Mutating an antibody Fv against a cyanobacterial gamma-glutamylcyclotransferase

The target was gamma-glutamylcyclotransferase from Cyanophyceae: MRVFVYGTLKPGERFHQSYCADRLTSAQPAIARGQLFHLSLCGYPAMIVGDRQVRGFLLSFTEPSILSNLDWLEDYDPNSSPELNDYNRQEIEVFDTDGNSLGQAWAYIMNPERVRANGGIDLIDGWWEGNKY

The starting Fv, numbered sequentially along each chain, was: VH: EVKLVESGGGLVQPGGSLKLSCATSGFTLSRSNMYWVRQNSEKRLEWVAFIKPLPSSIFYADIVKGRFTISRDNAKNTLYLQMSRLKSEDTAMYYCTRYEKSLDGETVRLNLDDDWGQGTLVTVSA VL: DIQMTQTTSSLSASLGDRVTISCRASQDVKNPLNWYQQKPDGTVKLLIFYASFRASGVPSRFSGSGSGTDYSLTISNLEQEDIATYFCQQDRSRPRTFGGGTKLEIL

Computed backbone of the complex, before any changes:
């Protein structure tokens, strides 16, 4: 089970150790298509659908239960209307740093309207660092 | 310190209306997930409605859809529940709750703040 | 909707005892399972969240366990102030749903 992470769950970021580190089989730098924002009213990032590059990591896990933990943290309920969720989980294509496809991975995507409402600051280089905010 | 204080309950006839208030302090109401939860005479708890942070998304329990309206006034730090066409089965203690999932940045641990008011009693009786 | 069942509605125990209160879900909850204490005066307080995490300020004699559809709250070394009704609640899928409660009395 593979998840693309771009924010607080990345290696070296605040929450990686709690949710990810002891359960990983691998972590590698990866790129996905989208747009990345810092949510100034929340203090964490969000990715929306788009054509630019979002830089992050592809994390692989042995246990499927990790996805349930992330769903709870990200306030994602697959049985709810998408507007009731903070993020919506979907599969996206991810690439290595050389541009080769790594296949599909899960990612948490925010609706652009919610990004705007939460004071989204466009991160043009597609990279979020928690210590900068 | 977080405080939630409900008011506006009372005795009302079937078909009547009431507006409940929840005065809040110690947190930013506009940025919080807020619920109304009720407890009937058999002590069963059920959620009634919730409102998410801005942009506010609102969700109602099926049994109250079309009759109840949740709203908030961020300037007054007050959450509301407007109840209309009340039925005997709406008789309950109504609680205002704040439900916030987070991670503690210092300890990197899961946290849940689930703060409840004292409740306000609604009695629907002929 | 996920239905939560607490088959024991009332439980009696002595001071210093260890008691276990059970909660069963109609579907796999996958850990977002909370426990609440309601005192006789009606005050409601979160005790345990996400199956096993203690909420802030909750004594270590309260612990939660379980997975899937079966969850438990354990209270060790019962004290007089533990007289209350205990509710489980799932937060896996909307709507959030509560168990029927287990009233604890101390003999």
């Amino acid at each position: 089970m593979r998840v693309f992470v771009y924010g607080t769950l990345k290696p070296g970021e605040r929450f990686h150790q709690s949710y990810c580190a002891d359960r990983l089989t691998s972590a590698q730098p990866a790129i996905a298509r989208g747009q990345l924002f810092h949510l100034s009213l929340c203090g964490y990032p969000a990715m929306i659908v788009g054509d630019r590059q979002v830089r992050g990591f592809l994390l692989s896990f042995t246990e499927p239960s990790i996805l349930s933990n992330l769903d709870w943290l990200e306030d994602y309920d697959p049985n709810s209307s998408p507007e009731l969720n903070d993020y919506n989980r979907q599969e996206i294509e991810v690439f290595d740093t050389d541009g080769n496809s790594l296949g599909q991975a899960w990612a948490y995507i925010m609706n652009p309207e919610r990004v705007r409402a939460n004071g989204g600051i466009d991160l043009i280089d597609g990279w979020w660092e928690g210590n900068k905010y | 310190e977080v405080k939630l204080v409900e008011s506006g309950g009372g005795l009302v006839q079937p078909g009547g209306s009431l507006k409940l208030s929840c005065a809040t302090s110690g947190f930013t109401l506009s940025r919080s997930n807020m619920y109304w939860v009720r407890q009937n005479s058999e002590k069963r708890l059920e959620w009634v409605a919730f409102i998410k942070p801005l942009p506010s998304s609102i969700f109602y329990a099926d049994i109250v859809k079309g009759r109840f309206t949740i709203s908030r006034d961020n300037a007054k730090n007050t959450l509301y529940l407007q109840m209309s066409r009340l039925k005997s089965e709406d008789t309950a203690m109504y609680y205002c709750t704040r439900y916030e999932k987070s991670l503690d940045g210092e300890t990197v641990r899961l946290n849940l703040d689930d703060d409840w008011g004292q409740g306000t009693l609604v009695t629907v009786s002929a | 909707d996920i239905q939560m069942t607490q088959t024991t509605s009332s439980l009696s125990a002595s001071l210093g005892d260890r008691v276990t209160i059970s909660c069963r879900a109609s579907q796999d909850v996958k850990n977002p399972l909370n426990w609440y204490q309601q005192k006789p005066d009606g005050t409601v307080k979160l005790l345990i969240f996400y199956a096993s995490f203690r909420a802030s300020g909750v004594p270590s004699r309260f612990s939660g366990s379980g997975s899937g559809t079966d969850y438990s709250l354990t209270i060790s070394n019962l004290e007089q102030e533990d007289i209350a009704t205990y509710f489980c609640q799932q937060d896996r899928s909307r709507p959030r749903t509560f168990g029927g409660g287990t009233k604890l009395e101390i003999l």

All structures and binding effects here were predicted from computer models rather than measured.

The first variant was VH Lys52His + VH Arg109Ser. VH Lys52, in CDR-H2, formed salt bridges with target Asp75 and Asp86, while VH Arg109, in CDR-H3, only grazed target Ser18. Calculations indicated that the pair disfavored complex formation. The histidine hydrogen-bonded to Asp86 but made neither salt bridge, and the serine had no stable contact. The lost charge pairing may have mattered, but the two mutations could not be separated.

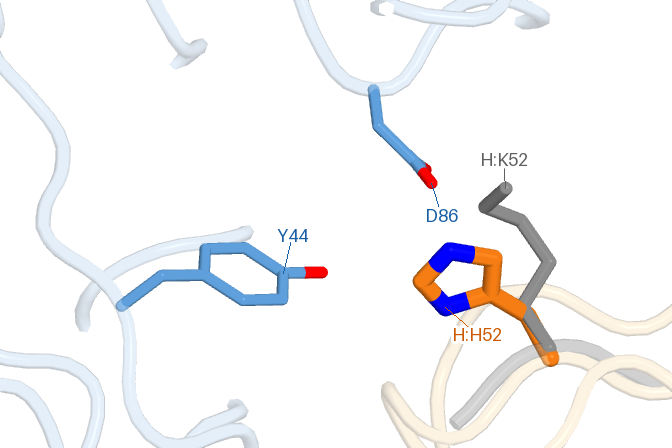
VH Lys52His near target Tyr44 and Asp86, with the old binder laid onto the new pose (old side chain gray, new orange, target residues blue). Only one of the repeated predictions is pictured each time, with dashes for its possible hydrogen bonds; a bond that most other predictions lack is treated as absent in the text.

Next came VH Lys52Phe + VH Val108Thr, replacing the same lysine and a CDR-H3 valine that lay against target Ser18 and hydrogen-bonded to it through the backbone. This was a large predicted loss for binding. The model could not place the antibody reliably, so there were no new contacts to interpret.

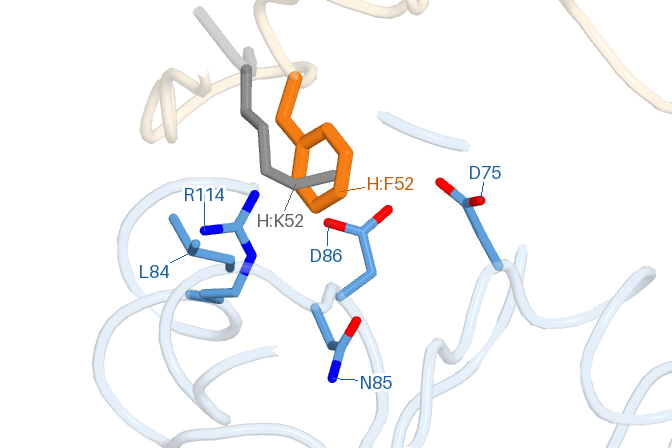
VH Lys52Phe with target Asp75, Leu84, Asn85, Asp86 and Arg114.

VH Lys52Phe was then tried alone, again removing the partner of target Asp75 and Asp86. Relative to the starting design, predicted affinity was sharply lowered, and the binding mode was again uncertain. The phenylalanine was therefore enough to do the damage, plausibly because a bulky nonpolar ring suited this charged patch poorly.

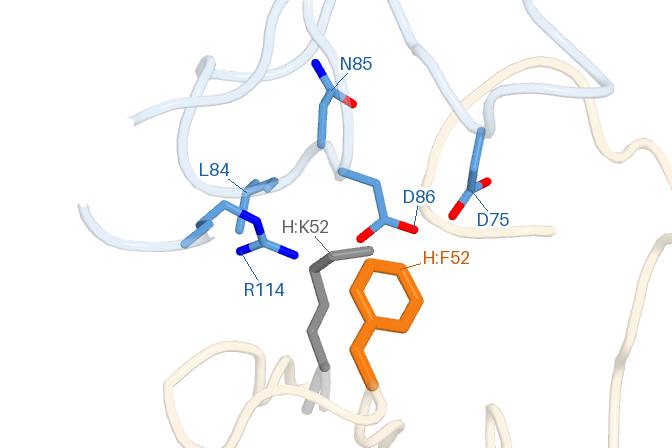
VH Lys52Phe as a single mutation, with target Asp75, Leu84, Asn85, Asp86 and Arg114.

VH Val108Asn changed only the valine that rested on target Ser18. It improved predicted binding and became the best design so far. The asparagine merely brushed target Arg14 and Ser18, but VH Leu103 traded target Tyr19 for Arg14, VH Arg31 reached target Leu41, and VH Ser57 met target Leu84. The benefit may have come from the loops settling differently, since the new side chain itself touched so little.

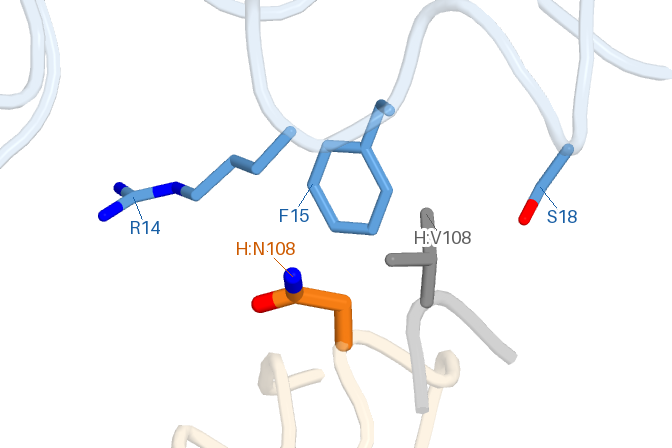
VH Val108Asn with target Arg14, Phe15 and Ser18.

On that background, VL Lys30Tyr replaced a CDR-L1 lysine that leaned on target Ser68. Under this mutation, predicted affinity went up, and it was kept. The tyrosine covered both Ser65 and Ser68 of the target, probably offering a broader, less flexible surface than lysine. Farther away, the backbone of VH Pro53 and VH Leu54 gained hydrogen bonds to target Arg114, although VH Ser57 lost its own.

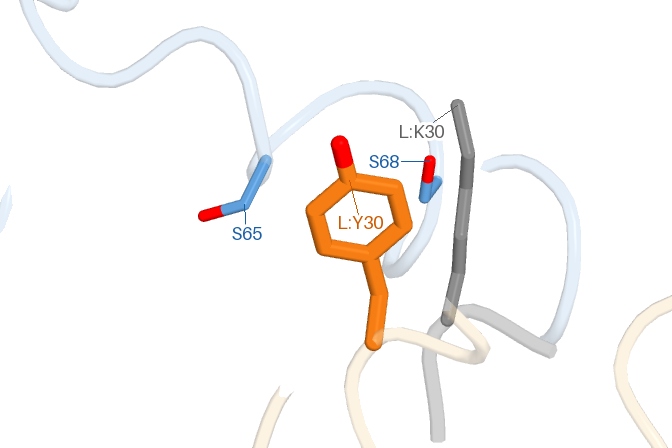
VL Lys30Tyr with target Ser65 and Ser68.

VH Arg109Lys swapped one positive residue for another at a position that scarcely reached target Ser18. The models put it level with the best design so far, and it was not kept. The lysine found no lasting partner, so there was apparently little to gain or lose at this stage.

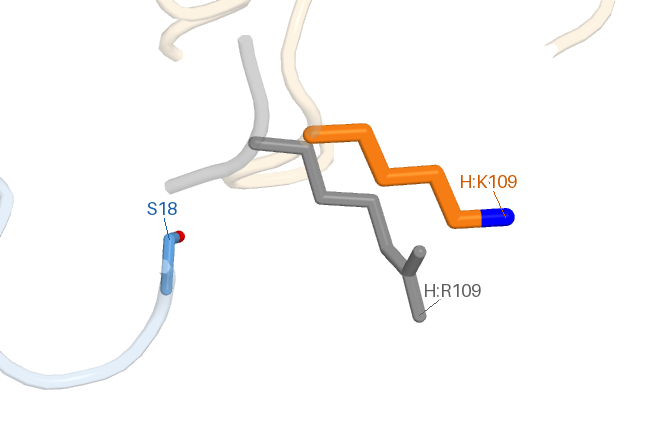
VH Arg109Lys with target Ser18.

VL Arg94His altered a well-connected CDR-L3 residue. The arginine formed a salt bridge with target Asp75 and hydrogen bonds with Asp77, Ser80, Asn85 and the backbone of Leu84. Calculations indicated that the mutation disfavored binding, and it was dropped. Histidine only skimmed Asp77 and Ser80, and the CDR-H2 backbone bonds to target Arg114 also disappeared. A shorter, mostly neutral side chain presumably could not serve so many acceptors at once.

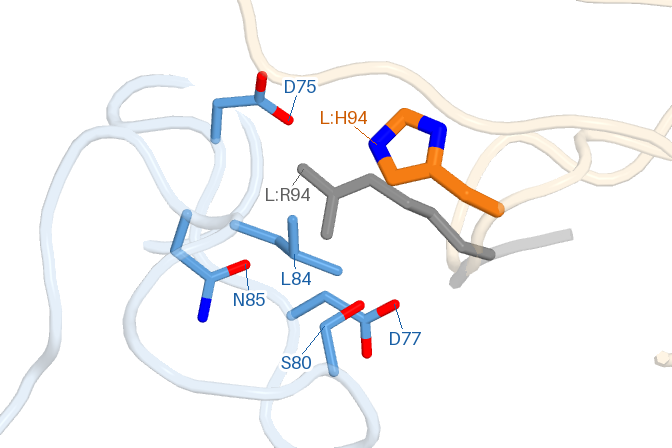
VL Arg94His with target Asp75, Asp77, Ser80, Leu84 and Asn85.

VH Ser57Ala removed a CDR-H2 hydroxyl from a residue that hydrogen-bonded to the backbone of target Glu83. It was a predicted gain for binding and was carried forward. Alanine nestled against target Glu83 and Leu84, while VH Lys52 moved against Asp86 and, despite their like charges, Arg114. A snug nonpolar contact seemed to be worth more here than a hydrogen bond that water could also supply.

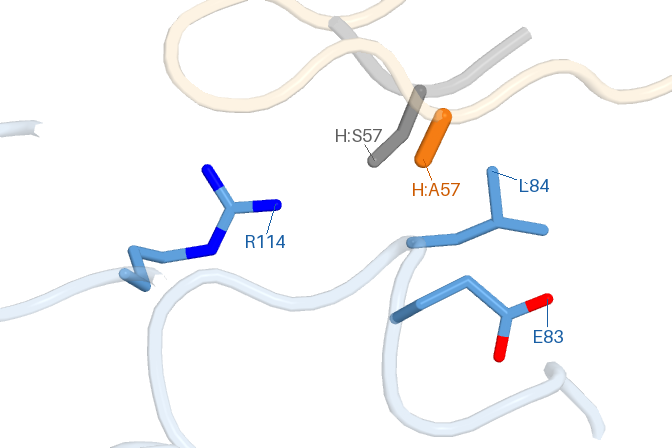
VH Ser57Ala with target Glu83, Leu84 and Arg114.

VH Phe50Tyr added a hydroxyl to a CDR-H2 ring that touched target Leu84. Relative to the best design so far, predicted affinity was neither raised nor lowered, and phenylalanine stayed. The tyrosine made no consistent contact, suggesting that this particular touch on Leu84 contributed little.

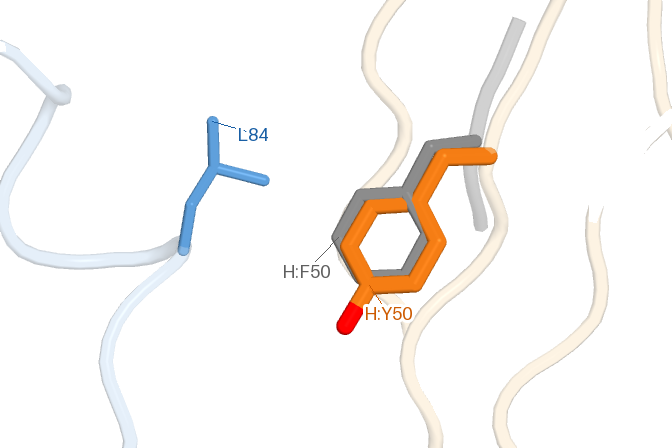
VH Phe50Tyr with target Leu84.

VL Arg92Asn replaced a CDR-L3 arginine that formed a salt bridge with target Asp71. It severely impaired predicted binding and was discarded. Asparagine made only a glancing contact with target Asp77, and VH Thr107 and VH Arg109 lost their hold on target Ser18. Positive charge near this acidic stretch probably mattered, though the salt bridge came and went among the models and may not explain the whole loss.

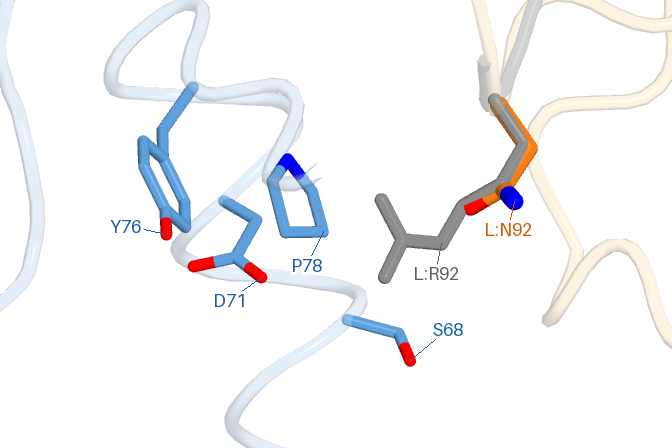
VL Arg92Asn with target Ser68, Asp71, Tyr76 and Pro78.

VH Phe59Leu + VL Val29Ile combined a CDR-H2 position that sat on target Leu84 with a CDR-L1 position that had no regular target contact. Under this pair, predicted affinity went up, and both mutations were kept. The leucine still sat on Leu84, and the isoleucine still stayed clear of the target. Neither could be credited alone, and the contacts did not explain the gain.

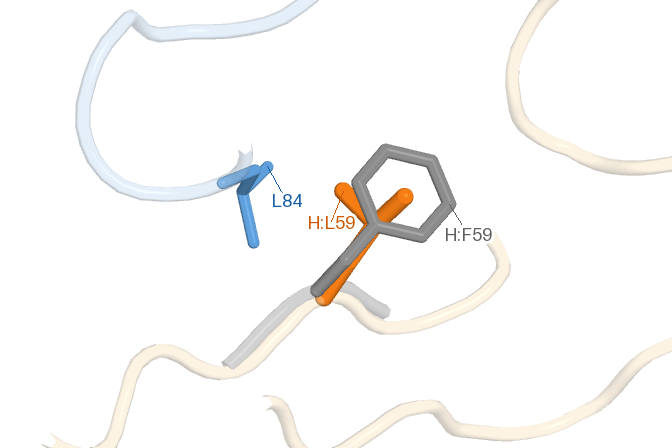
VH Phe59Leu with target Leu84.

VL Pro32Thr changed a CDR-L1 proline lying against target Trp72. It was predicted to come out behind the best design so far, so proline remained. Threonine still touched Trp72, but VH Thr107 and VH Arg109 lost their contacts with target Ser18. Proline's rigidity may have helped hold the neighboring loops in position.

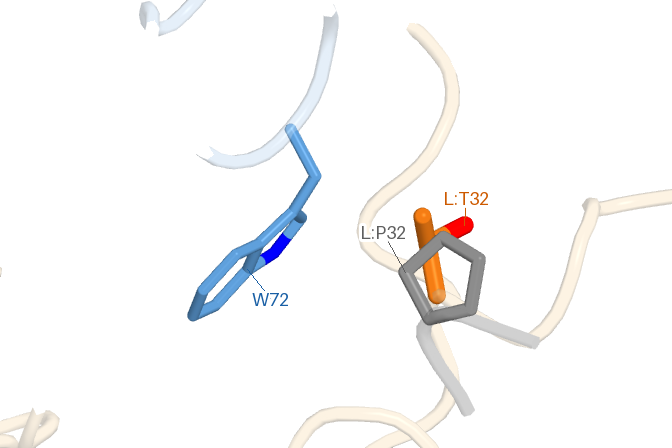
VL Pro32Thr with target Trp72.

VH Lys101Asn shortened and neutralized a CDR-H3 residue that lay along target Trp72 and hydrogen-bonded to its backbone. Calculations indicated that this strongly disfavored complex formation, and it was rejected. Asparagine preserved both contacts, so they did not account for the drop, although hydrogen bonds to target Ser18 and Leu41 were lost elsewhere. The missing charge was a plausible cause, as the lysine had paired with target Asp75 in the starting design.

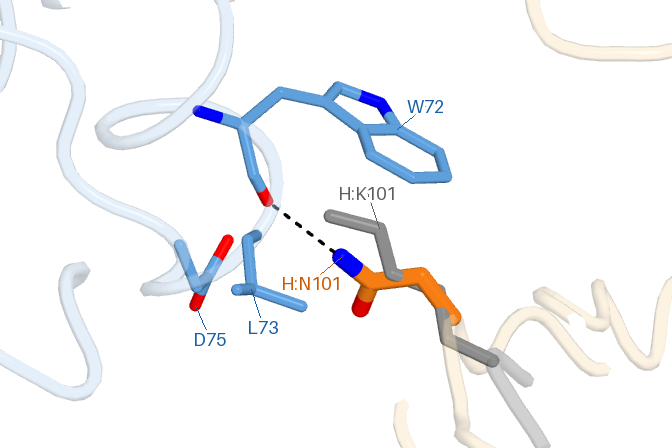
VH Lys101Asn with target Trp72, Leu73 and Asp75.

VH Ala57Ser + VH Arg109Lys revisited two positions. The alanine touched target Glu83 and Leu84, and the arginine by now lay against target Ser18 and Tyr19, with a hydrogen bond to the Ser18 backbone. The pair was a predicted loss for binding and was not kept. Serine regained its bond to Glu83 but left Leu84, and lysine had no steady partner. This fitted the earlier preference for alanine, but the lysine substitution, once neutral, now removed more contacts and may have shared the blame.

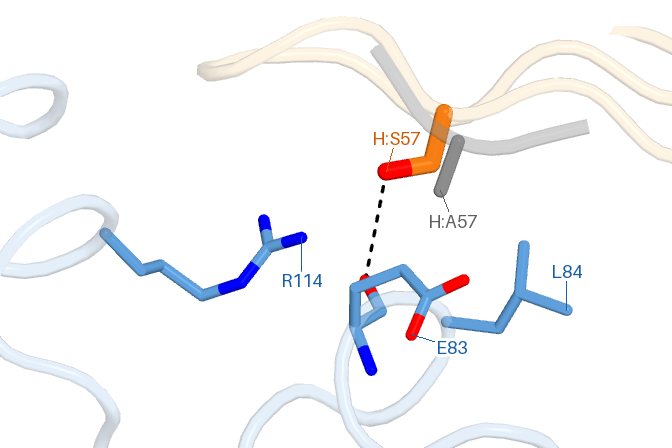
VH Ala57Ser with target Glu83, Leu84 and Arg114.

VH Lys52Thr removed the lysine that bridged target Asp75 and Asp86 and also pressed against Leu84, Asn85 and Arg114. Relative to the best design so far, predicted affinity was essentially unchanged, and lysine was retained. Threonine touched only Leu84, while VH Lys101 picked up the salt bridge to Asp75. That handover, with relief from repulsion by Arg114, may have offset the losses. Charge at VH position 52 was thus dispensable on this background, hinting that ring bulk had contributed to the earlier setbacks.

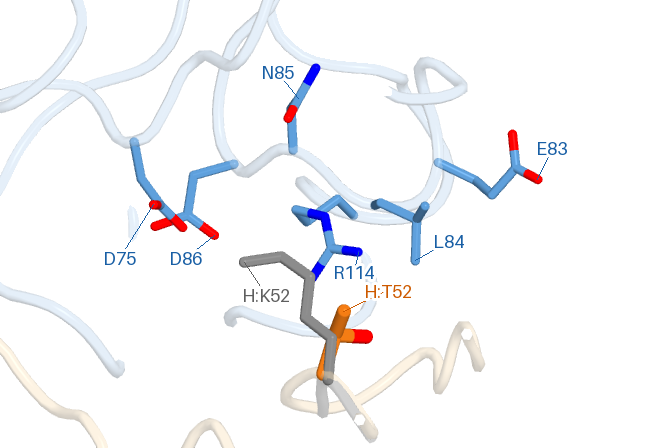
VH Lys52Thr with target Asp75, Glu83, Leu84, Asn85, Asp86 and Arg114.

VH Pro53Arg replaced a CDR-H2 proline whose backbone hydrogen-bonded to target Arg114. It did not move predicted binding and was not adopted. Arginine kept that bond and added a salt bridge to target Asp86, but VH Leu54 lost its hydrogen bonds to target Arg114 and Asn118. The gains and losses appeared to cancel.

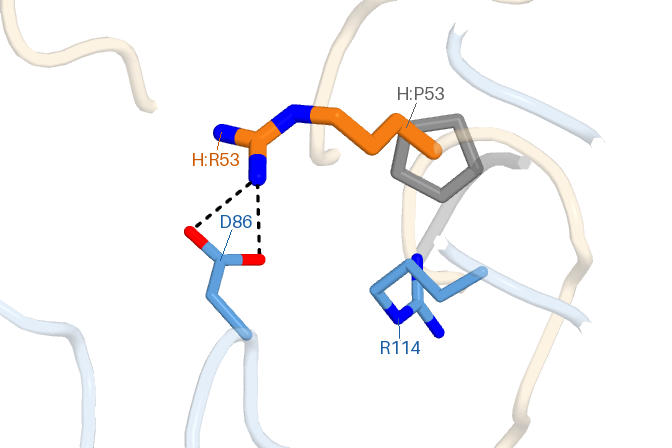
VH Pro53Arg with target Asp86 and Arg114.

The best design overall carried VH Ser57Ala + VH Phe59Leu + VH Val108Asn + VL Val29Ile + VL Lys30Tyr. It was predicted to bind far better than the starting Fv, with a confidently modelled interface.

Its sequence was: VH: EVKLVESGGGLVQPGGSLKLSCATSGFTLSRSNMYWVRQNSEKRLEWVAFIKPLPSAILYADIVKGRFTISRDNAKNTLYLQMSRLKSEDTAMYYCTRYEKSLDGETNRLNLDDDWGQGTLVTVSA VL: DIQMTQTTSSLSASLGDRVTISCRASQDIYNPLNWYQQKPDGTVKLLIFYASFRASGVPSRFSGSGSGTDYSLTISNLEQEDIATYFCQQDRSRPRTFGGGTKLEIL

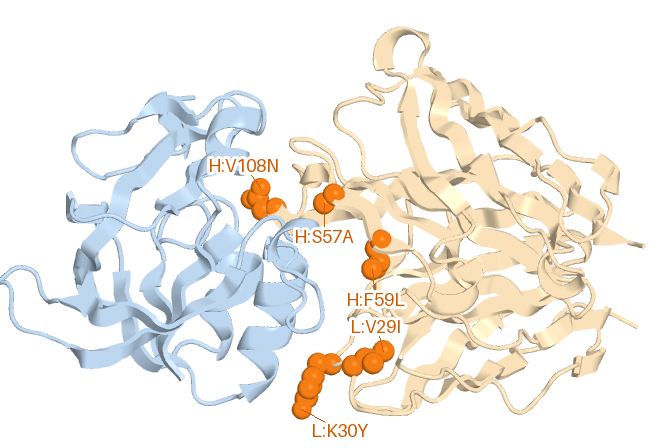
The final complex, with the target pale blue, the binder pale orange and the side chains that differ from the start as orange spheres.

Taken together, the predictions favored long, positive side chains facing the target's acidic stretch around Asp71, Asp75 and Asp77, namely VH Lys101, VL Arg92 and VL Arg94. They also favored keeping target Trp72 enclosed, with VL Pro32 as the tested preference and VH Leu110, VL Phe49, VL Tyr50 and VL Asp91 as untested neighbors. Target Leu84 suited nonpolar partners, with alanine at VH 57 and leucine at VH 59, the latter tested only alongside VL Ile29. Tyrosine was preferred at VL 30, beside target Ser68, and asparagine at VH 108, in the loop that gripped target Ser18.

The predictions argued against shortening and neutralizing those three basic residues, or placing a bulky ring at VH 52, where lysine or threonine served. An extra hydrogen bond or salt bridge brought no dependable benefit, particularly when existing contacts with target Ser18, Leu84 or Arg114 were given up along the way.